Designing a small binder for a Rhizobium RelE/ParE family toxin

This site asks a binder to solve two chemical problems at once. Leucines, a phenylalanine and a tyrosine offer a greasy surface to cover, while arginines around them carry positive charge and are costly to pull out of water. The target is a RelE/ParE family toxin from a type II toxin-antitoxin system of Rhizobium, and the binder is a helical protein of 70 residues. All structures and effects on binding here are computed, and none is measured in a laboratory.

The target sequence: MVAYRFYARADEAQDKIWSDTVEASGEKPADACILGLHAYLQRLCRDRLIWRRLPQRLAVQRSAYIGRYEHHYVFLREFDSGDLGVMSVLQNV

The starting binder: GEEEEEDEAAARALAARIRAFVEEKGIDEEVVREFRSFLRGEDDISPAEKLSIVLEGLRIYADELEEENQ

Predicted structure:
Amino acid sequence: MVAYRFYARADEAQDKIWSDTVEASGEKPADACILGLHAYLQRLCRDRLIWRRLPQRLAVQRSAYIGRYEHHYVFLREFDSGDLGVMSVLQNV
Amino acid sequence: GEEEEEDEAAARALAARIRAFVEEKGIDEEVVREFRSFLRGEDDISPAEKLSIVLEGLRIYADELEEENQ
Repeated sequence: MVAYRFYARADEAQDKIWSDTVEASGEKPADACILGLHAYLQRLCRDRLIWRRLPQRLAVQRSAYIGRYEHHYVFLREFDSGDLGVMSVLQNV
Repeated sequence: GEEEEEDEAAARALAARIRAFVEEKGIDEEVVREFRSFLRGEDDISPAEKLSIVLEGLRIYADELEEENQ
């Protein structure tokens, strides 16, 4: 079973997205945003056909991917186990 | 308009940051060009937003190169 794991940079980004959204919209929208992101990542783990591969030049040892959930971009790579590594999350303003 | 001028200013700043990062890390310019081309299909995001995505992707790329050389 494929799972997803967050790198430190992506964890920090998640925390910042949550706190920024709380300031802008309140806790319920912030929680919904984070839960939606995780539901999106779970969908990626179930369906490799929706993984969008980045150009081959950007791959070092492993293929790199990018995903989009609403106003967020997630940078991804595949671990040797097949698990999805979330390298970073970027929120567009 | 004002919003367009702000986006252009942001895009110029990001392009400068990308150029500095590329020089610092010794990244092949072709990598940058390919990534920017890849994002041309994103019709609903601004040039500044595309460049912010490029910069983040380049940072990850550089980190992975450093890890491979360990």

The binder's second helix lies against the target's R52 to L58 stretch, its third helix crosses the strands bearing Y73, F75 and L90, and an acidic loop joins the two. Each round edits the best design so far, called the parent. Edited positions belong to the binder, and the residues they touch belong to the target.

Round 1. What does R59K do to a third-helix arginine that rests against the target's similarly charged R9?

Result: The edit is predicted to improve binding and enters the parent. The lysine hardly reaches R9, which may ease the repulsion even though it remains positive.

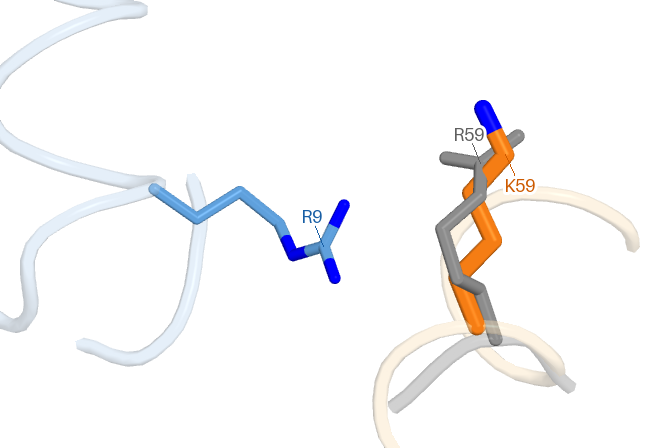
R59K beside target R9, with the old side chain gray, the new one orange and target residues blue. Here and below, any dashes link polar atoms that lie close in one sampled model; a bond that most other predictions lack is treated as absent in the text.

Round 2. What about E34M/I45G, where E34 in the second helix forms a salt bridge with R57 and I45 in the loop grazes R68 and Y73?

Result: This variant is expected to be a far weaker binder and is dropped. Methionine still lies against R57 but cannot pair with its charge, and glycine makes no lasting contact. The lost bridge, a floppier loop or both could be responsible.

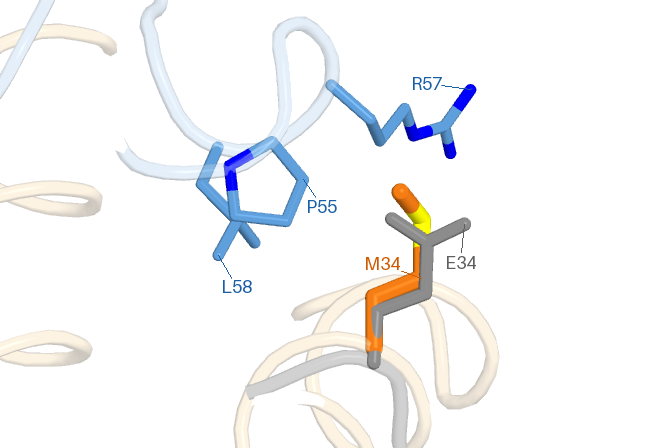
E34M with target P55, R57 and L58.

Round 3. E64, in the third helix, leans on target V60. What happens when E64Q removes its charge?

Result: Predicted binding is about the same, so the parent stays. Glutamine keeps the V60 contact and adds M87, suggesting that the charge is dispensable here.

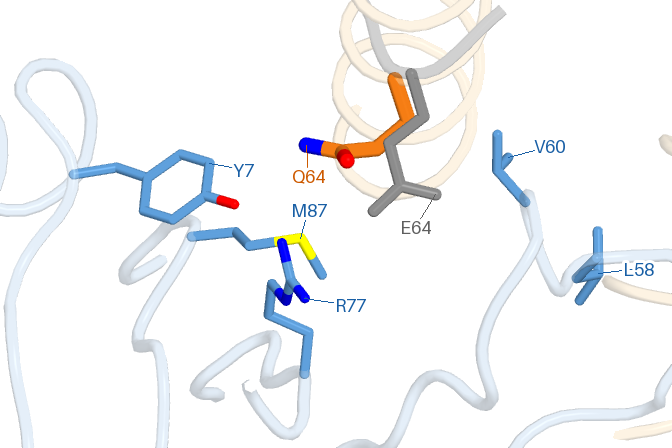
E64Q with target L58, V60, R77 and M87.

Round 4. How does I53S/L65F fare in the third helix, where I53 covers Y73, F75 and L90 and L65 meets target V60?

Result: It is predicted to impair binding severely and is discarded. The binder can no longer be placed reliably, so its contacts are uncertain. A small, polar serine would plausibly cover the greasy strands poorly, but the bulkier phenylalanine may contribute too.

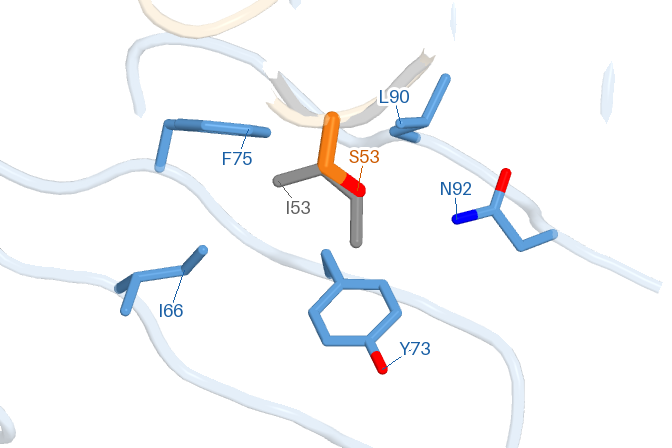
I53S, laid onto the parent's pose, with target I66, Y73, F75, L90 and N92.

Round 5. Loop residue E42 pairs with R52 and R68, and Y61 in the third helix sits on target L58 and V60. What follows from E42K/Y61A?

Result: The design is a much poorer predicted binder, and the parent stands. Lysine puts positive charge beside R52, while alanine scarcely reaches the tyrosine's former partners. Repulsion and lost nonpolar contact are both likely costs.

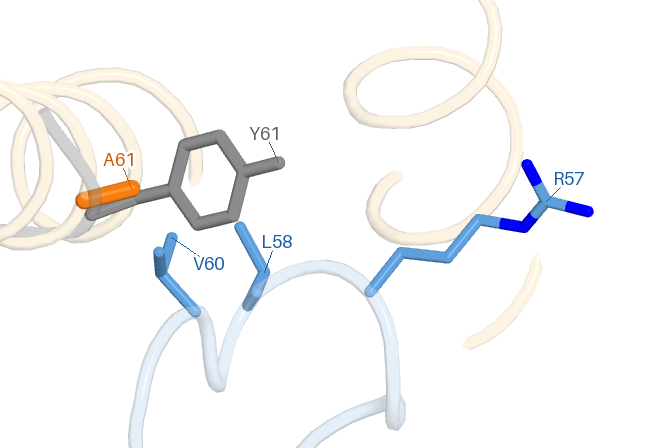
Y61A with target R57, L58 and V60.

Round 6. What does E42V/D63Q do, replacing that same loop acid and a third-helix aspartate that bridges to R9?

Result: The pair is expected to hurt badly and is set aside. Valine only brushes R52, glutamine only brushes R9, and binder D44 loses its bridge to R68. Charge pairing seems to matter, though the two edits cannot be separated.

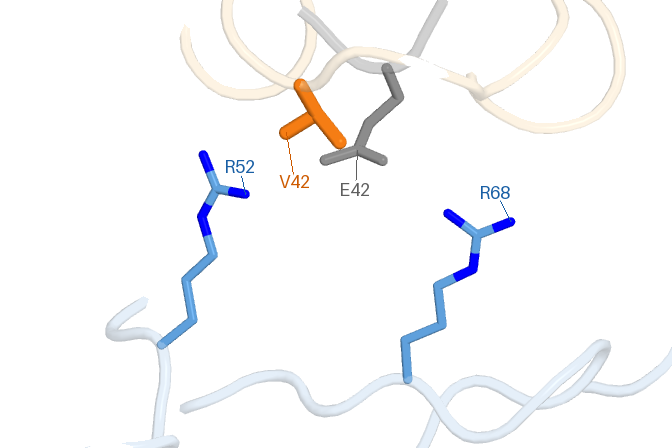
E42V with target R52 and R68.

Round 7. E56, in the third helix, touches F75, S88 and L90 and hydrogen bonds to S88. How does E56W compare?

Result: It is predicted to bind far more weakly and is not kept. Tryptophan retains the hydrogen bond and also reaches Y73, V74 and V89, but binder I53 loses F75 and binder I60 loses M87. The large ring may gain its contacts by displacing its neighbours.

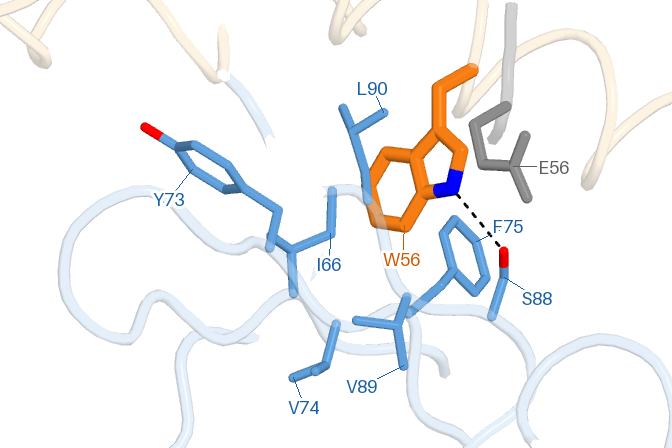
E56W with target Y73, V74, F75, S88, V89 and L90.

Round 8. What comes of F35L/E64Q, given that F35 in the second helix rests on L54 and L58 and E64 on target V60?

Result: The pair is predicted to bind more tightly, and both edits join the parent. Leucine keeps L58, glutamine hydrogen bonds to R62, and binder F38 and E49 gain hydrogen bonds to R52 and Y73 respectively. Since E64Q alone changed little, F35L probably matters, by itself or in combination. A smaller side chain may let the helix settle better.

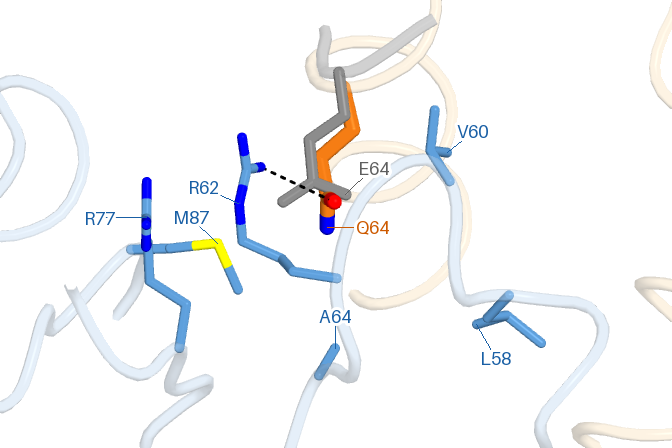
E64Q with target V60, R62, R77 and M87.

Round 9. Does S52A, which removes a third-helix hydroxyl that hydrogen bonds to N92, make a difference?

Result: Predicted binding hardly moves, and the parent is retained. Alanine makes only glancing contact with L90 and N92, so the hydrogen bond appears to be worth little.

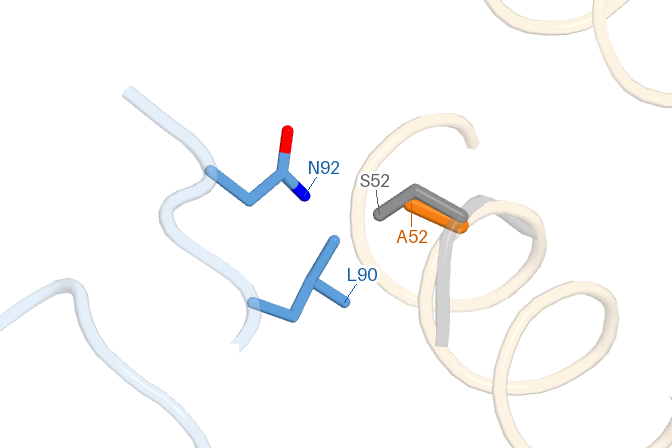
S52A with target L90 and N92.

Round 10. In this parent, loop residue I45 lies against Y73. What if I45V shortens it?

Result: The edit is expected neither to help nor to hurt, and is left out. Valine just skims R68 and Y73, which suggests that close contact here is optional.

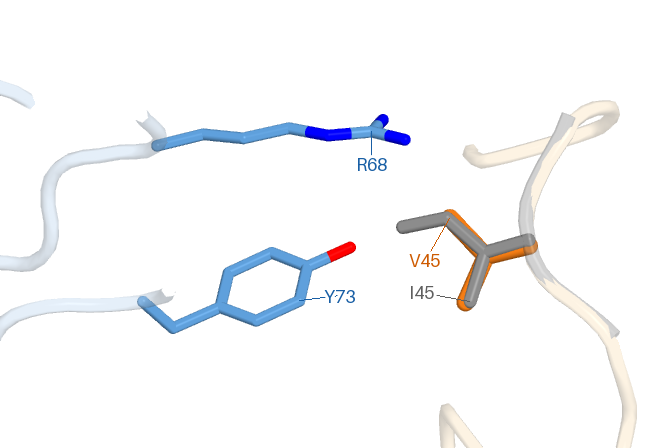
I45V with target R68 and Y73.

Round 11. How about E42D/S52A, with E42 now bridging to R52 and binder S52 bonded to N92?

Result: This is a better predicted binder and becomes the parent. Aspartate preserves the bridge, alanine lightly touches L90, and binder E49 picks up a hydrogen bond to N92. S52A alone was neutral, which points to E42D or the combination. Perhaps the shorter acid holds the same partner with less flexibility to lose.

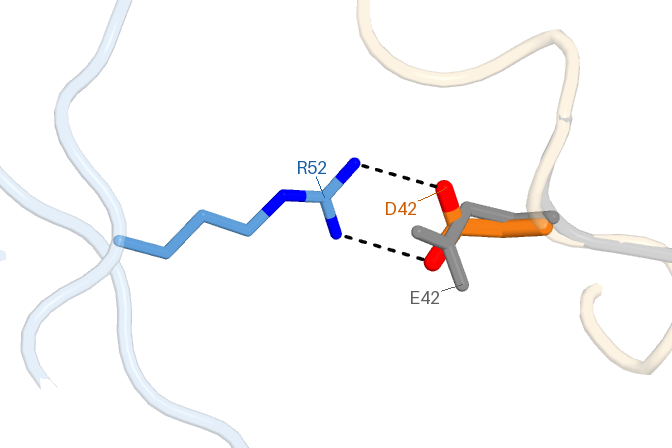
E42D with target R52.

Round 12. In the second helix, E34 touches P55 and pairs with R57, while F38 nestles among R52, R53, L54, P55 and I66. What does E34Q/F38E do?

Result: It is predicted to impair binding greatly and is rejected. The binder shifts, with the new glutamate hydrogen bonding to the backbone of L58 and A59 and the glutamine left grazing A59. An acid probably cannot fill the ring's place, and the lost E34 bridge may add to the cost.

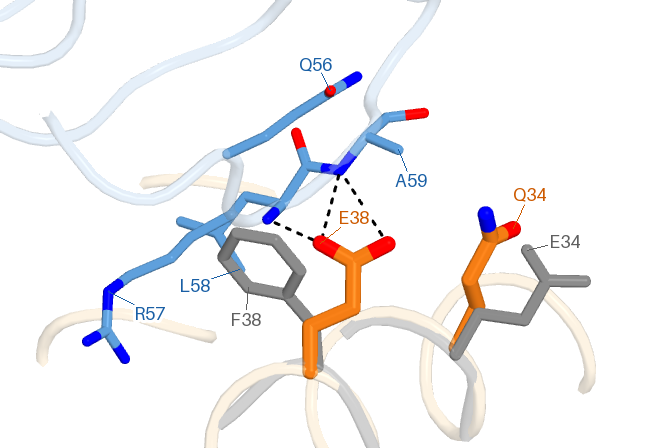
E34Q/F38E with target Q56, R57, L58 and A59, the parent laid onto the variant's pose.

Round 13. What if F38W puts a larger ring into that same R52 to P55 stretch beside I66?

Result: Expected binding is essentially unchanged, so phenylalanine stays. Tryptophan keeps the same partners and adds a hydrogen bond to the R53 backbone. The site seems to accept either aromatic ring.

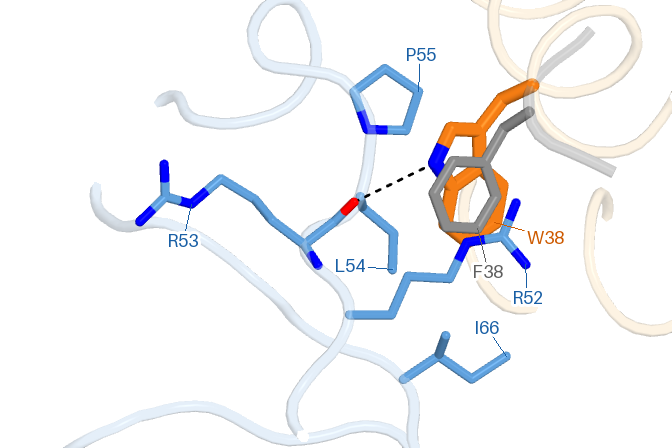
F38W with target R52, R53, L54, P55 and I66.

Round 14. E30, in the second helix, lies along R57 without forming a salt bridge. How does E30Q fare?

Result: It is predicted to bind about as well as the parent, which remains in place. Glutamine makes the same contact, so shape may count for more than charge here.

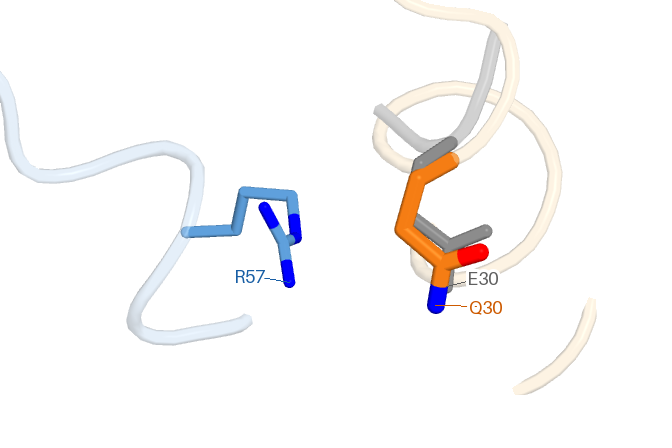
E30Q with target R57.

Round 15. What is the effect of L35D on the leucine that touches L58?

Result: The variant is expected to be a weaker binder and is dropped. Aspartate leaves L58 and barely meets P55, while binder E30 and V31 lose their hold on R57. A charge likely suits this greasy spot less well than either leucine or phenylalanine.

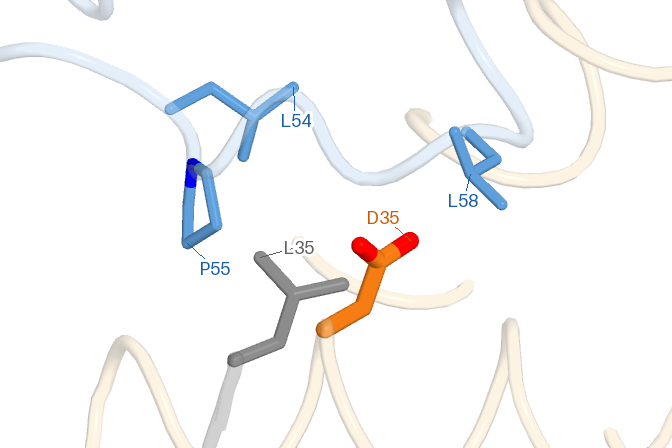
L35D with target L54, P55 and L58.

Round 16. D7 sits in the first helix with no lasting target contact. What does D7E change?

Result: Predicted binding stays level, and the edit is not adopted. Glutamate also finds no partner, as is reasonable for a position away from the interface.

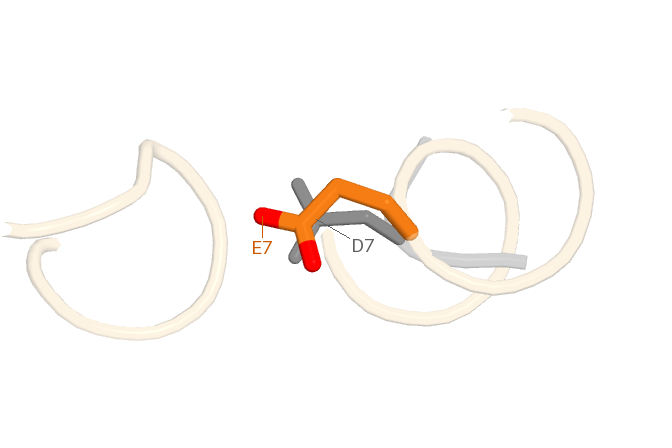
D7E, with no target residue near enough to draw.

Round 17. What happens when I60V trims the third-helix isoleucine that rests on F75 and M87?

Result: The edit is expected to help and is carried forward. Valine keeps both partners, and binder Q64 now reaches M87, perhaps reflecting a closer fit. The contacts do not fully explain the gain, since binder K59 moves near R9, E56 loses a bridge to R9, and Q64 gives up hydrogen bonds to the target backbone.

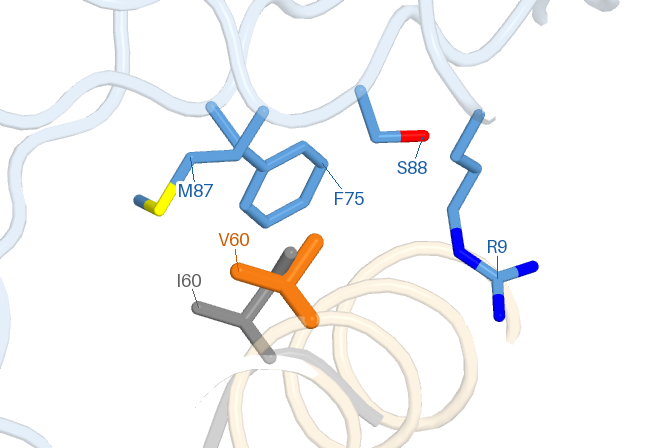
I60V with target R9, F75, M87 and S88.

Round 18. Binder G57, in the third helix, makes faint contact with L58 and F75. What does G57R bring?

Result: The design is predicted to bind much more weakly and is discarded. It takes a different pose, with the new arginine hydrogen bonding to the L58 backbone. The parent's arrangement probably has no room for a long, charged side chain there.

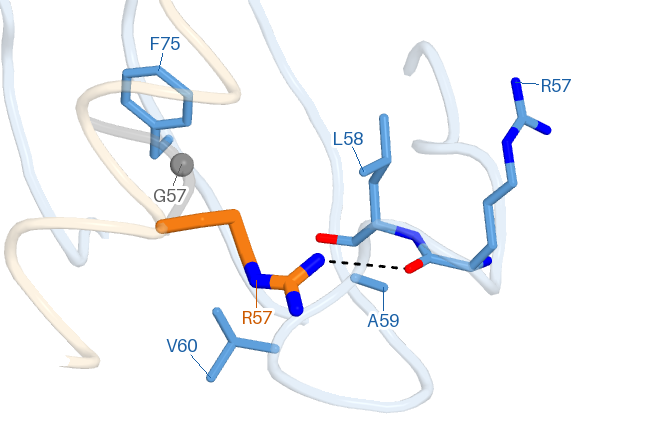
G57R with target R57, L58, A59, V60 and F75.

Round 19. How does F38I/I53Y perform, where F38 spans R52 to P55 and I66, and I53 touches Y73 and L90?

Result: It is a far poorer predicted binder, and the parent holds. Isoleucine keeps the backbone hydrogen bond to R52 but lies against only L54 and P55. Tyrosine meets I66 and F75 instead of the old partners, and binder E49 loses Y73. One site may be underfilled and the other crowded, but neither edit is tested alone.

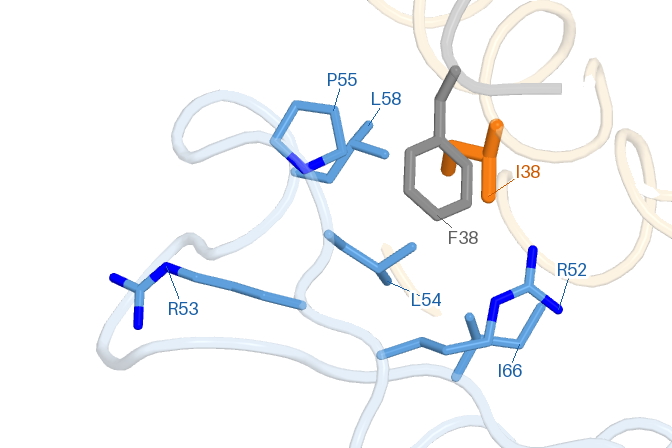
F38I with target R52, R53, L54, P55, L58 and I66.

The best design overall carries F35L/E42D/S52A/R59K/I60V/E64Q. It is predicted to bind far more tightly than the starting binder, and its interface is modelled with confidence.

Its sequence: GEEEEEDEAAARALAARIRAFVEEKGIDEEVVRELRSFLRGDDDISPAEKLAIVLEGLKVYADQLEEENQ

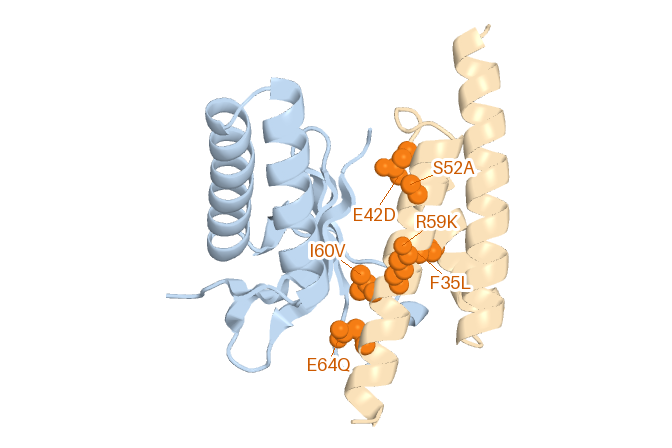
The whole final complex, with the target pale blue, the binder pale orange and side chains that differ from the start as orange spheres.

The predictions favor a nonpolar centre built from carefully sized side chains. On the binder's second helix, that means an aromatic ring at 38 against the target's R52 to P55 stretch and leucine at 35 against L58. On the third helix, the best design has isoleucine at 53 and valine at 60 over the target's strands, tyrosine at 61 over L58 and V60, and glycine at 57. Extra bulk at binder positions 56 and 57 is disfavored, as is an acid at 35.

Around that centre, the predictions favor keeping binder acids at 34, 42, 44 and 63, facing target R57, R52, R68 and R9 respectively, although the evidence comes from paired edits and position 44 is never edited. Lysine is preferred to arginine at binder position 59, while 7, 30, 45, 52 and 64 tolerate conservative edits. The changes to avoid are those that strip the target's arginines of their acidic partners, uncover its greasy surface or crowd the helix that lies across its strands.